The target is a YqcC family protein from Enterobacteriaceae.

Target sequence: MQMSIHNQVRRSLQAIEQSMRDLALWQAGPPEPEAFSSTEPFCIDSMSAEAWLQWVFLPRMYALLDAEA

Starting nanobody, numbered sequentially along the chain: DVQLVESGGGLVQPGGSLRLSCAASGRTISGYTMGWFRQAPGKAREFVVAIHWTGIIKDAVSLEGRFTISRDNAKNTVYLQINSLRPEDTAVYYCASIFVTPRYKWGDEEDYDYWGQGTLVTVSS

All structures and binding outcomes here were computed, and none was measured.

## Candidate 1

The nanobody edit Gly31Leu was predicted to weaken binding. Gly31, in CDR1, had only grazed the target's Pro33 and Phe36. With leucine there was no reliable pose, perhaps because the loop had little room for a bulky side chain.

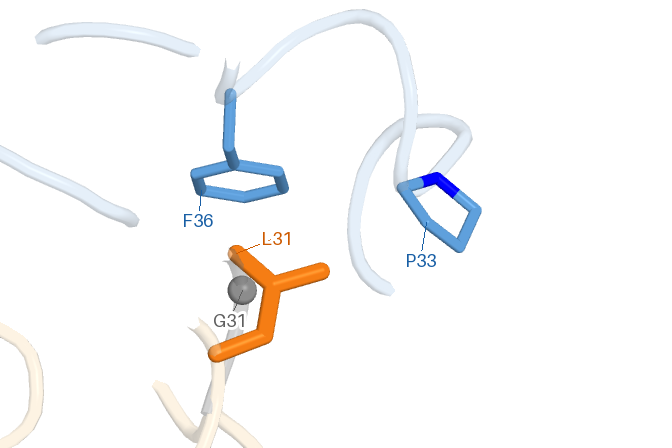
Gly31Leu near the target's Pro33 and Phe36, with the old residue gray, the new one orange and target residues blue. The close-ups each come from a single predicted structure, whose polar contacts are dashed; only those that persist from model to model count as bonds in the text.

## Candidate 2

Val100Phe, in CDR3, scored below the incumbent, still the starting design. Valine had nestled against the target's Pro30, Phe36 and Trp55. Phenylalanine left the binding mode uncertain, suggesting that a ring was too large for this hydrophobic patch.

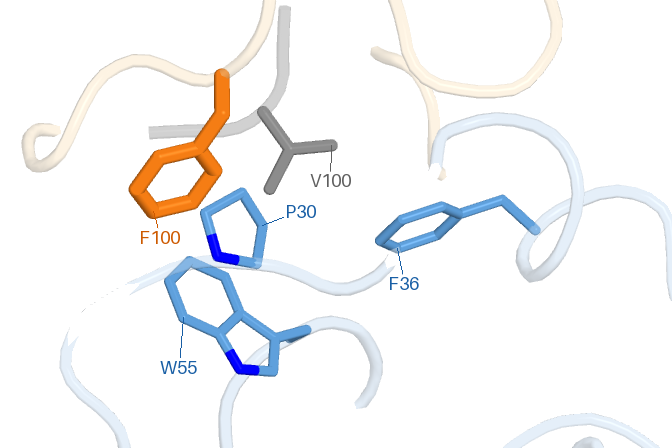
Val100Phe with the target's Pro30, Phe36 and Trp55.

## Candidate 3

Together, Thr28His, Gly31Met, Tyr32Lys and Val100Asp came out behind in the prediction. The original residues had met the target around Pro33 and Phe36, and no dependable complex remained. Burying aspartate among hydrophobic side chains could have been costly, but no edit was isolated.

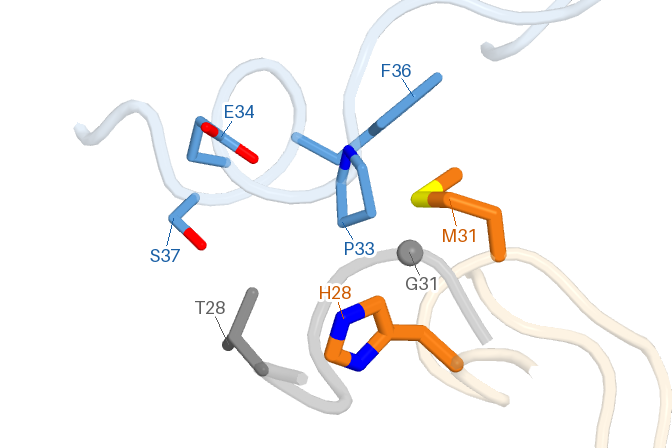
Gly31Met and Thr28His near the target's Pro33, Glu34, Phe36 and Ser37.

## Candidate 4

Thr54Ser was predicted to impair binding. This CDR2 threonine had rested on the target's Val56, Pro59 and Arg60, with a backbone hydrogen bond to Arg60. Serine lacks only a methyl group, yet the pose became unreliable, so that methyl probably contributed to a close fit.

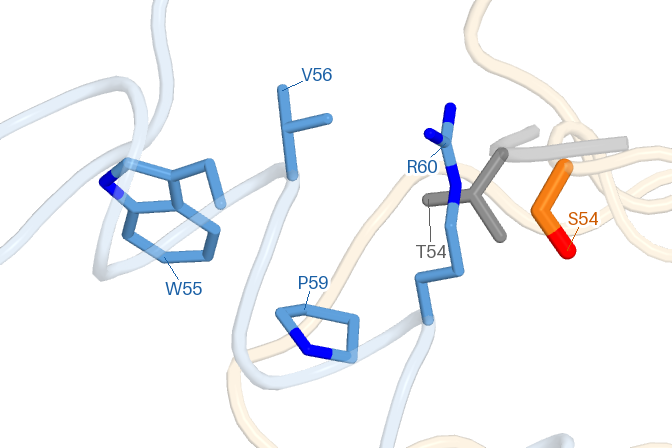
Thr54Ser beside the target's Val56, Pro59 and Arg60.

## Candidate 5

Trp106Tyr was predicted to be damaging. The CDR3 tryptophan had lain against the target's Ala63, and tyrosine yielded no convincing complex. The smaller ring may have covered that helix less well or given the loop less support.

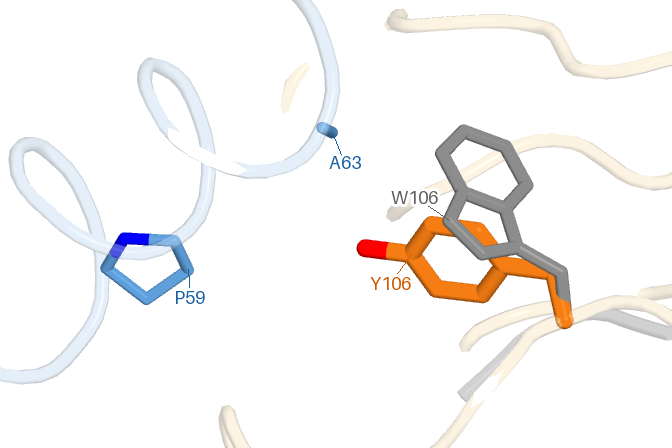
Trp106Tyr, laid onto the earlier pose, near the target's Pro59 and Ala63.

## Candidate 6

The combination of Thr28Lys, Ser30Arg, Lys58Arg and Tyr104Asp scored below the incumbent, without a trustworthy pose. Ser30 and Tyr104 had hydrogen-bonded to the target's Ser37 and Asp66, respectively. An aspartate facing Asp66 might have been repelled, though any of the edits could have been responsible.

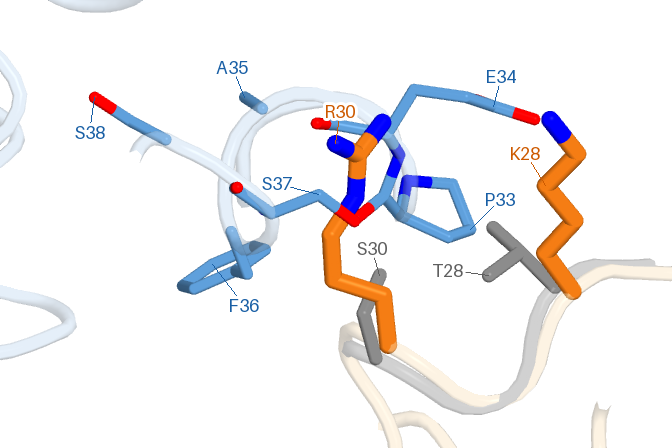
Ser30Arg and Thr28Lys, laid onto the earlier pose, near the target's Pro33 to Ser38.

## Candidate 7

Ile56Leu, Phe99Tyr, Val100Phe and Trp106Phe were jointly predicted to weaken binding. Ile56 had contacted the target's Arg60, Ala63 and Leu64, and Phe99 its Pro30 and Pro33. No pose was dependable, but Val100Phe had already had that effect alone, so little could be learned about the others.

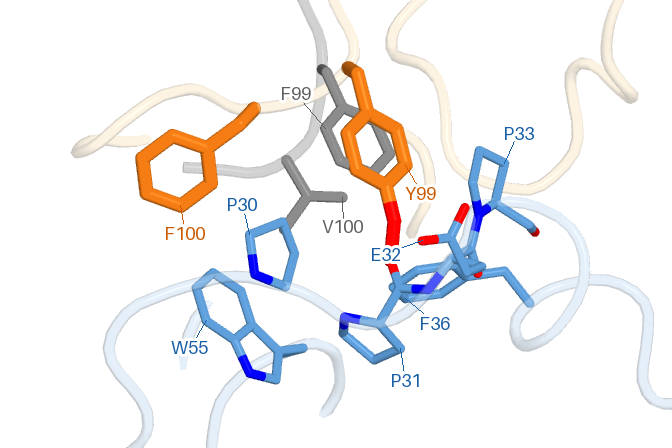
Val100Phe and Phe99Tyr near the target's Pro30, Pro33, Phe36 and Trp55.

## Candidate 8

His52Thr came out behind in the prediction. The CDR2 histidine had leaned on the target's Pro59, and threonine left the complex ill-defined. A flat ring may have suited the proline better than a short, branched side chain.

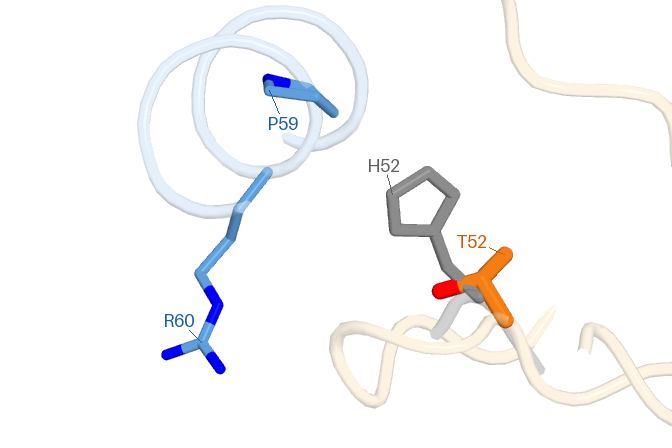
His52Thr beside the target's Pro59 and Arg60.

## Candidate 9

Ser30Ala was predicted to strengthen binding and became the incumbent. Alanine gave up the hydrogen bond to the target's Ser37 but stayed against Phe36 and Ser37. A small nonpolar group apparently suited this CDR1 site, where the hydrogen bond may not have repaid the cost of taking a hydroxyl out of water.

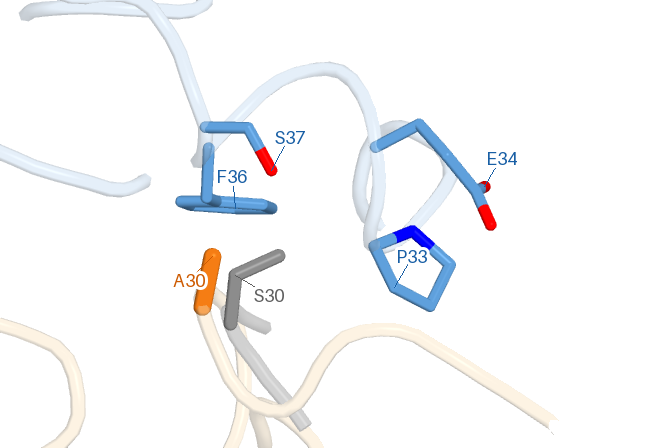
Ser30Ala near the target's Phe36 and Ser37.

## Candidate 10

Tyr32Phe was predicted to be tolerated, scoring about level with the incumbent, which stayed in place. Both rings sat on the target's Pro33, so the hydroxyl seemed to add little.

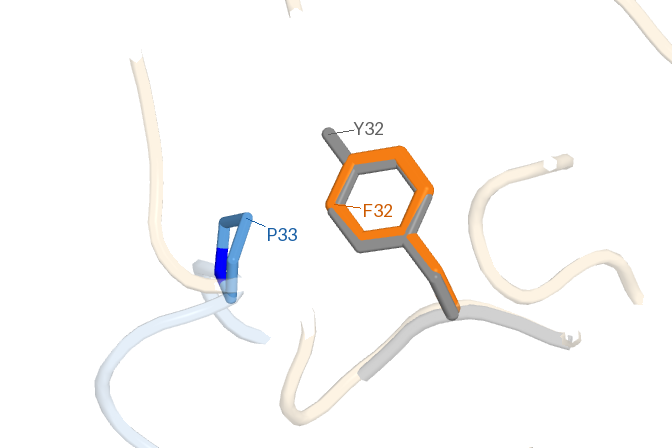
Tyr32Phe against the target's Pro33.

## Candidate 11

Arg27Ile scored far below the incumbent. The CDR1 arginine had formed salt bridges with the target's Glu32 and Glu34 while lying against Pro33. Isoleucine cannot pair with those acids, a likely reason that no credible pose emerged.

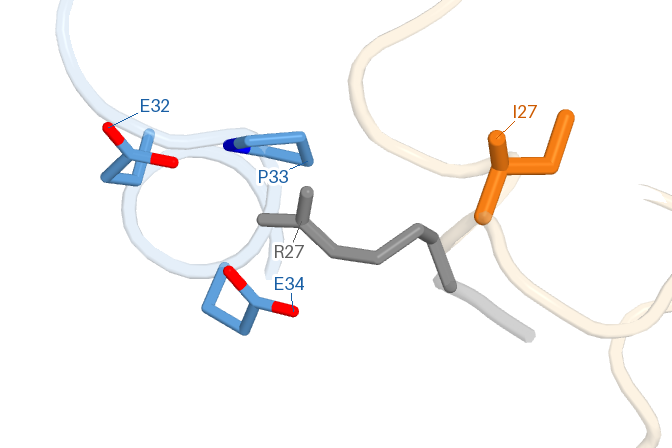
Arg27Ile, laid onto the earlier pose, near the target's Glu32, Pro33 and Glu34.

## Candidate 12

Thr54Leu was predicted to impair binding severely, leaving no reliable complex. Since both smaller serine and larger leucine had now fared worse, the site against the target's Val56, Pro59 and Arg60 appeared to favor threonine's particular size and shape.

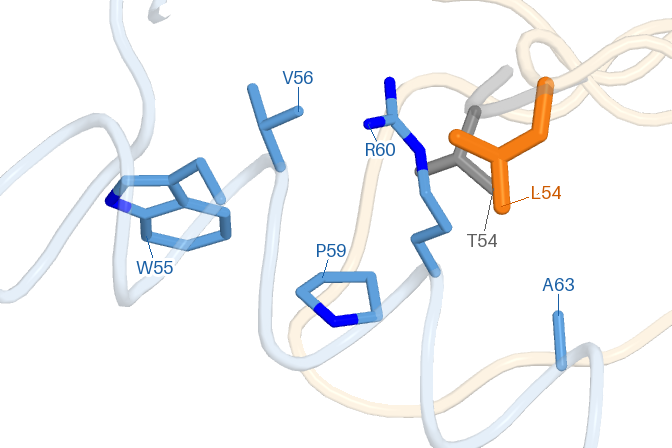
Thr54Leu among the target's Val56, Pro59, Arg60 and Ala63.

## Candidate 13

Arg27Tyr, Gly31Ala, Tyr32Phe and Phe99Met together came out far behind in the prediction. All four positions had touched the target's Pro33, and the new pose was uncertain. Losing Arg27's salt bridges was a plausible cause, given Arg27Ile, but was not separated from the other edits.

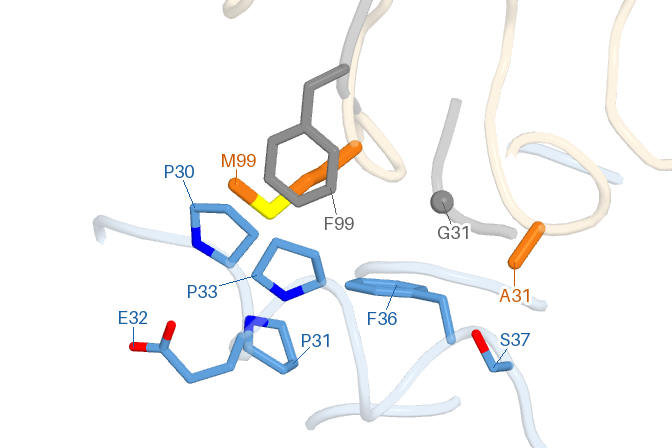
Phe99Met and Gly31Ala near the target's Pro30, Pro33 and Phe36.

## Candidate 14

Trp53Tyr, in CDR2, was predicted to improve binding and was carried forward alongside Ala30. Like tryptophan, tyrosine contacted the target's Phe36 and Pro59 and hydrogen-bonded to the backbone of its Trp55. It also packed against Trp55, suggesting that the smaller ring settled more snugly.

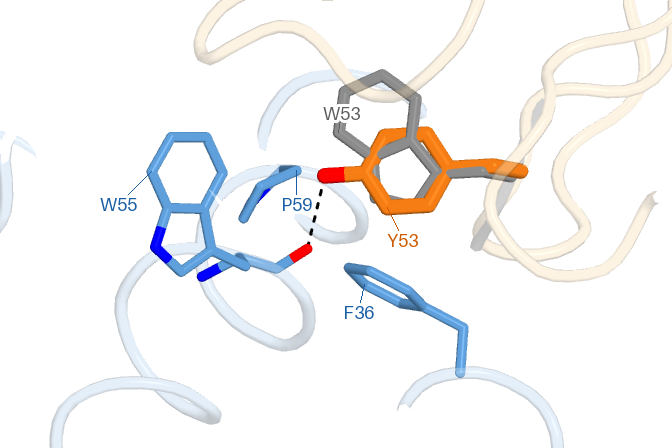
Trp53Tyr with the target's Phe36, Trp55 and Pro59.

## Candidate 15

The CDR3 edits Ile98Arg, Phe99Met, Thr101Ser and Tyr104Asn scored far above the incumbent, and all were kept. Position 98 made no consistent target contact before or after. Met99 retained the target's Pro33 but lost Pro30 and Phe36, while Ser101 newly brushed its Trp55. Asn104 gave up packing on the target's Asp66 and only skimmed Pro59 and Tyr62. These contacts did not explain the gain, and no single edit could be credited.

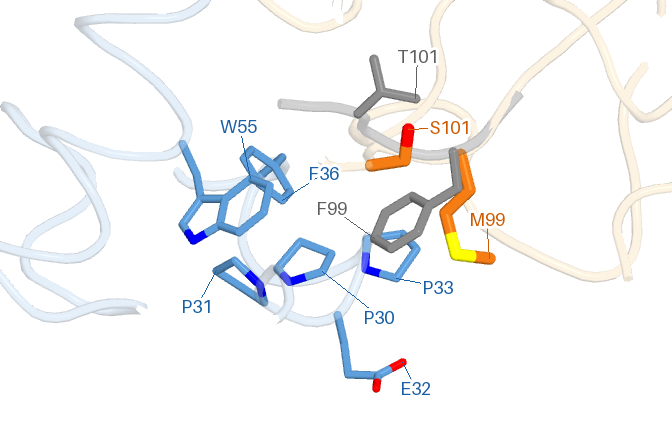
Phe99Met and Thr101Ser near the target's Pro30, Pro33, Phe36 and Trp55.

## Candidate 16

Ile57Thr was predicted to weaken binding sharply. Both residues made only glancing contact with the target's Ala67, but the nanobody's Met99 lost its packing on the target's Pro33. The local contacts offered no explanation, although isoleucine may have helped hold CDR2 in shape.

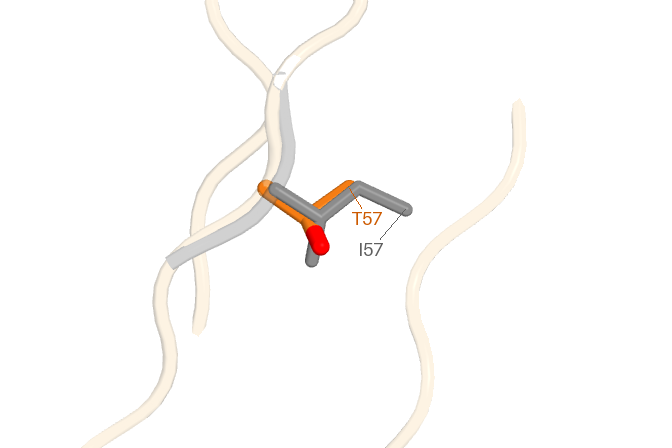
Ile57Thr, with no target residue close enough to be drawn.

## Candidate 17

Tyr53Trp, Thr54Leu, Val100Ala and Trp106Phe were predicted to be highly damaging as a set, with no dependable pose. Trp106 had by then been hydrogen-bonding to the target's Asp66, which a phenylalanine side chain cannot do. Thr54Leu had been very harmful alone and Tyr53Trp undid an earlier gain, so blame could not be apportioned.

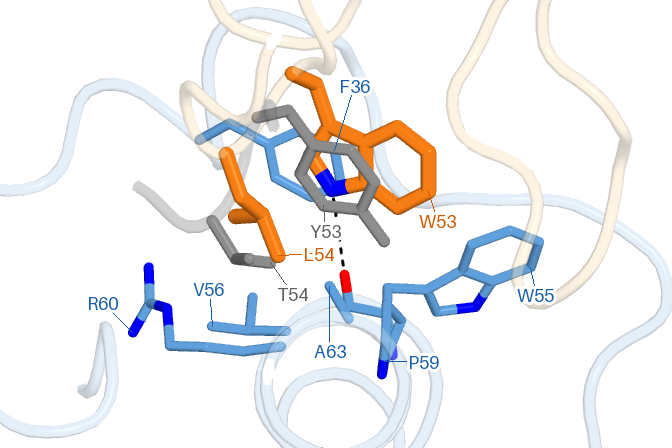
Thr54Leu and Tyr53Trp near the target's Phe36, Trp55, Val56, Pro59 and Arg60.

## Candidate 18

With Arg27Tyr, Gly31Tyr, Tyr53Trp and Val100Trp, the design scored far below the incumbent and had no convincing binding mode. It removed the charge that had paired with the target's Glu32 and Glu34 and brought larger rings toward its Phe36. Lost salt bridges and crowding could both have contributed.

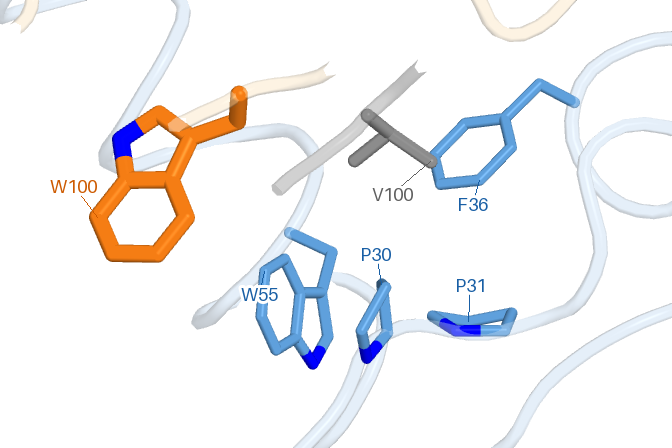
Val100Trp, laid onto the earlier pose, near the target's Pro30, Phe36 and Trp55.

## The resulting design

Candidate 15 was the overall best, carrying Ser30Ala, Trp53Tyr, Ile98Arg, Phe99Met, Thr101Ser and Tyr104Asn. It was predicted to bind far better than the start, with a confidently modelled interface.

Final sequence: DVQLVESGGGLVQPGGSLRLSCAASGRTIAGYTMGWFRQAPGKAREFVVAIHYTGIIKDAVSLEGRFTISRDNAKNTVYLQINSLRPEDTAVYYCASRMVSPRNKWGDEEDYDYWGQGTLVTVSS

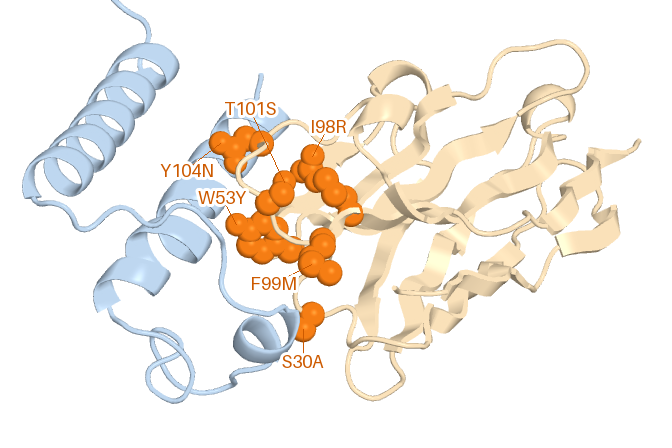
The final complex, with the target pale blue, the nanobody pale orange and side chains that differ from the start as orange spheres.

## What the target wants

In CDR1, the predictions favored positively charged Arg27 for the target's Glu32 and Glu34, and small, nonpolar Ala30 against its Phe36 and Ser37. Either tyrosine or phenylalanine at nanobody position 32 served to cover the target's Pro33.

On the target's surface from Trp55 to Leu64, they favored the nanobody's rings at His52 and Tyr53, compact Thr54 and hydrophobic Val100, with Ile56 adding packing. Further along, the nanobody's Lys58 formed a salt bridge with the target's Asp66, and its Trp106 hydrogen-bonded to that acid while covering Ala63. Arg98, Met99, Ser101 and Asn104 in CDR3 were supported only as a group.

The predictions argued against removing the nanobody's charge at 27, adding bulk at 31 or 100, resizing Thr54, shrinking His52 or Trp106, and putting threonine at 57, even though that position hardly met the target.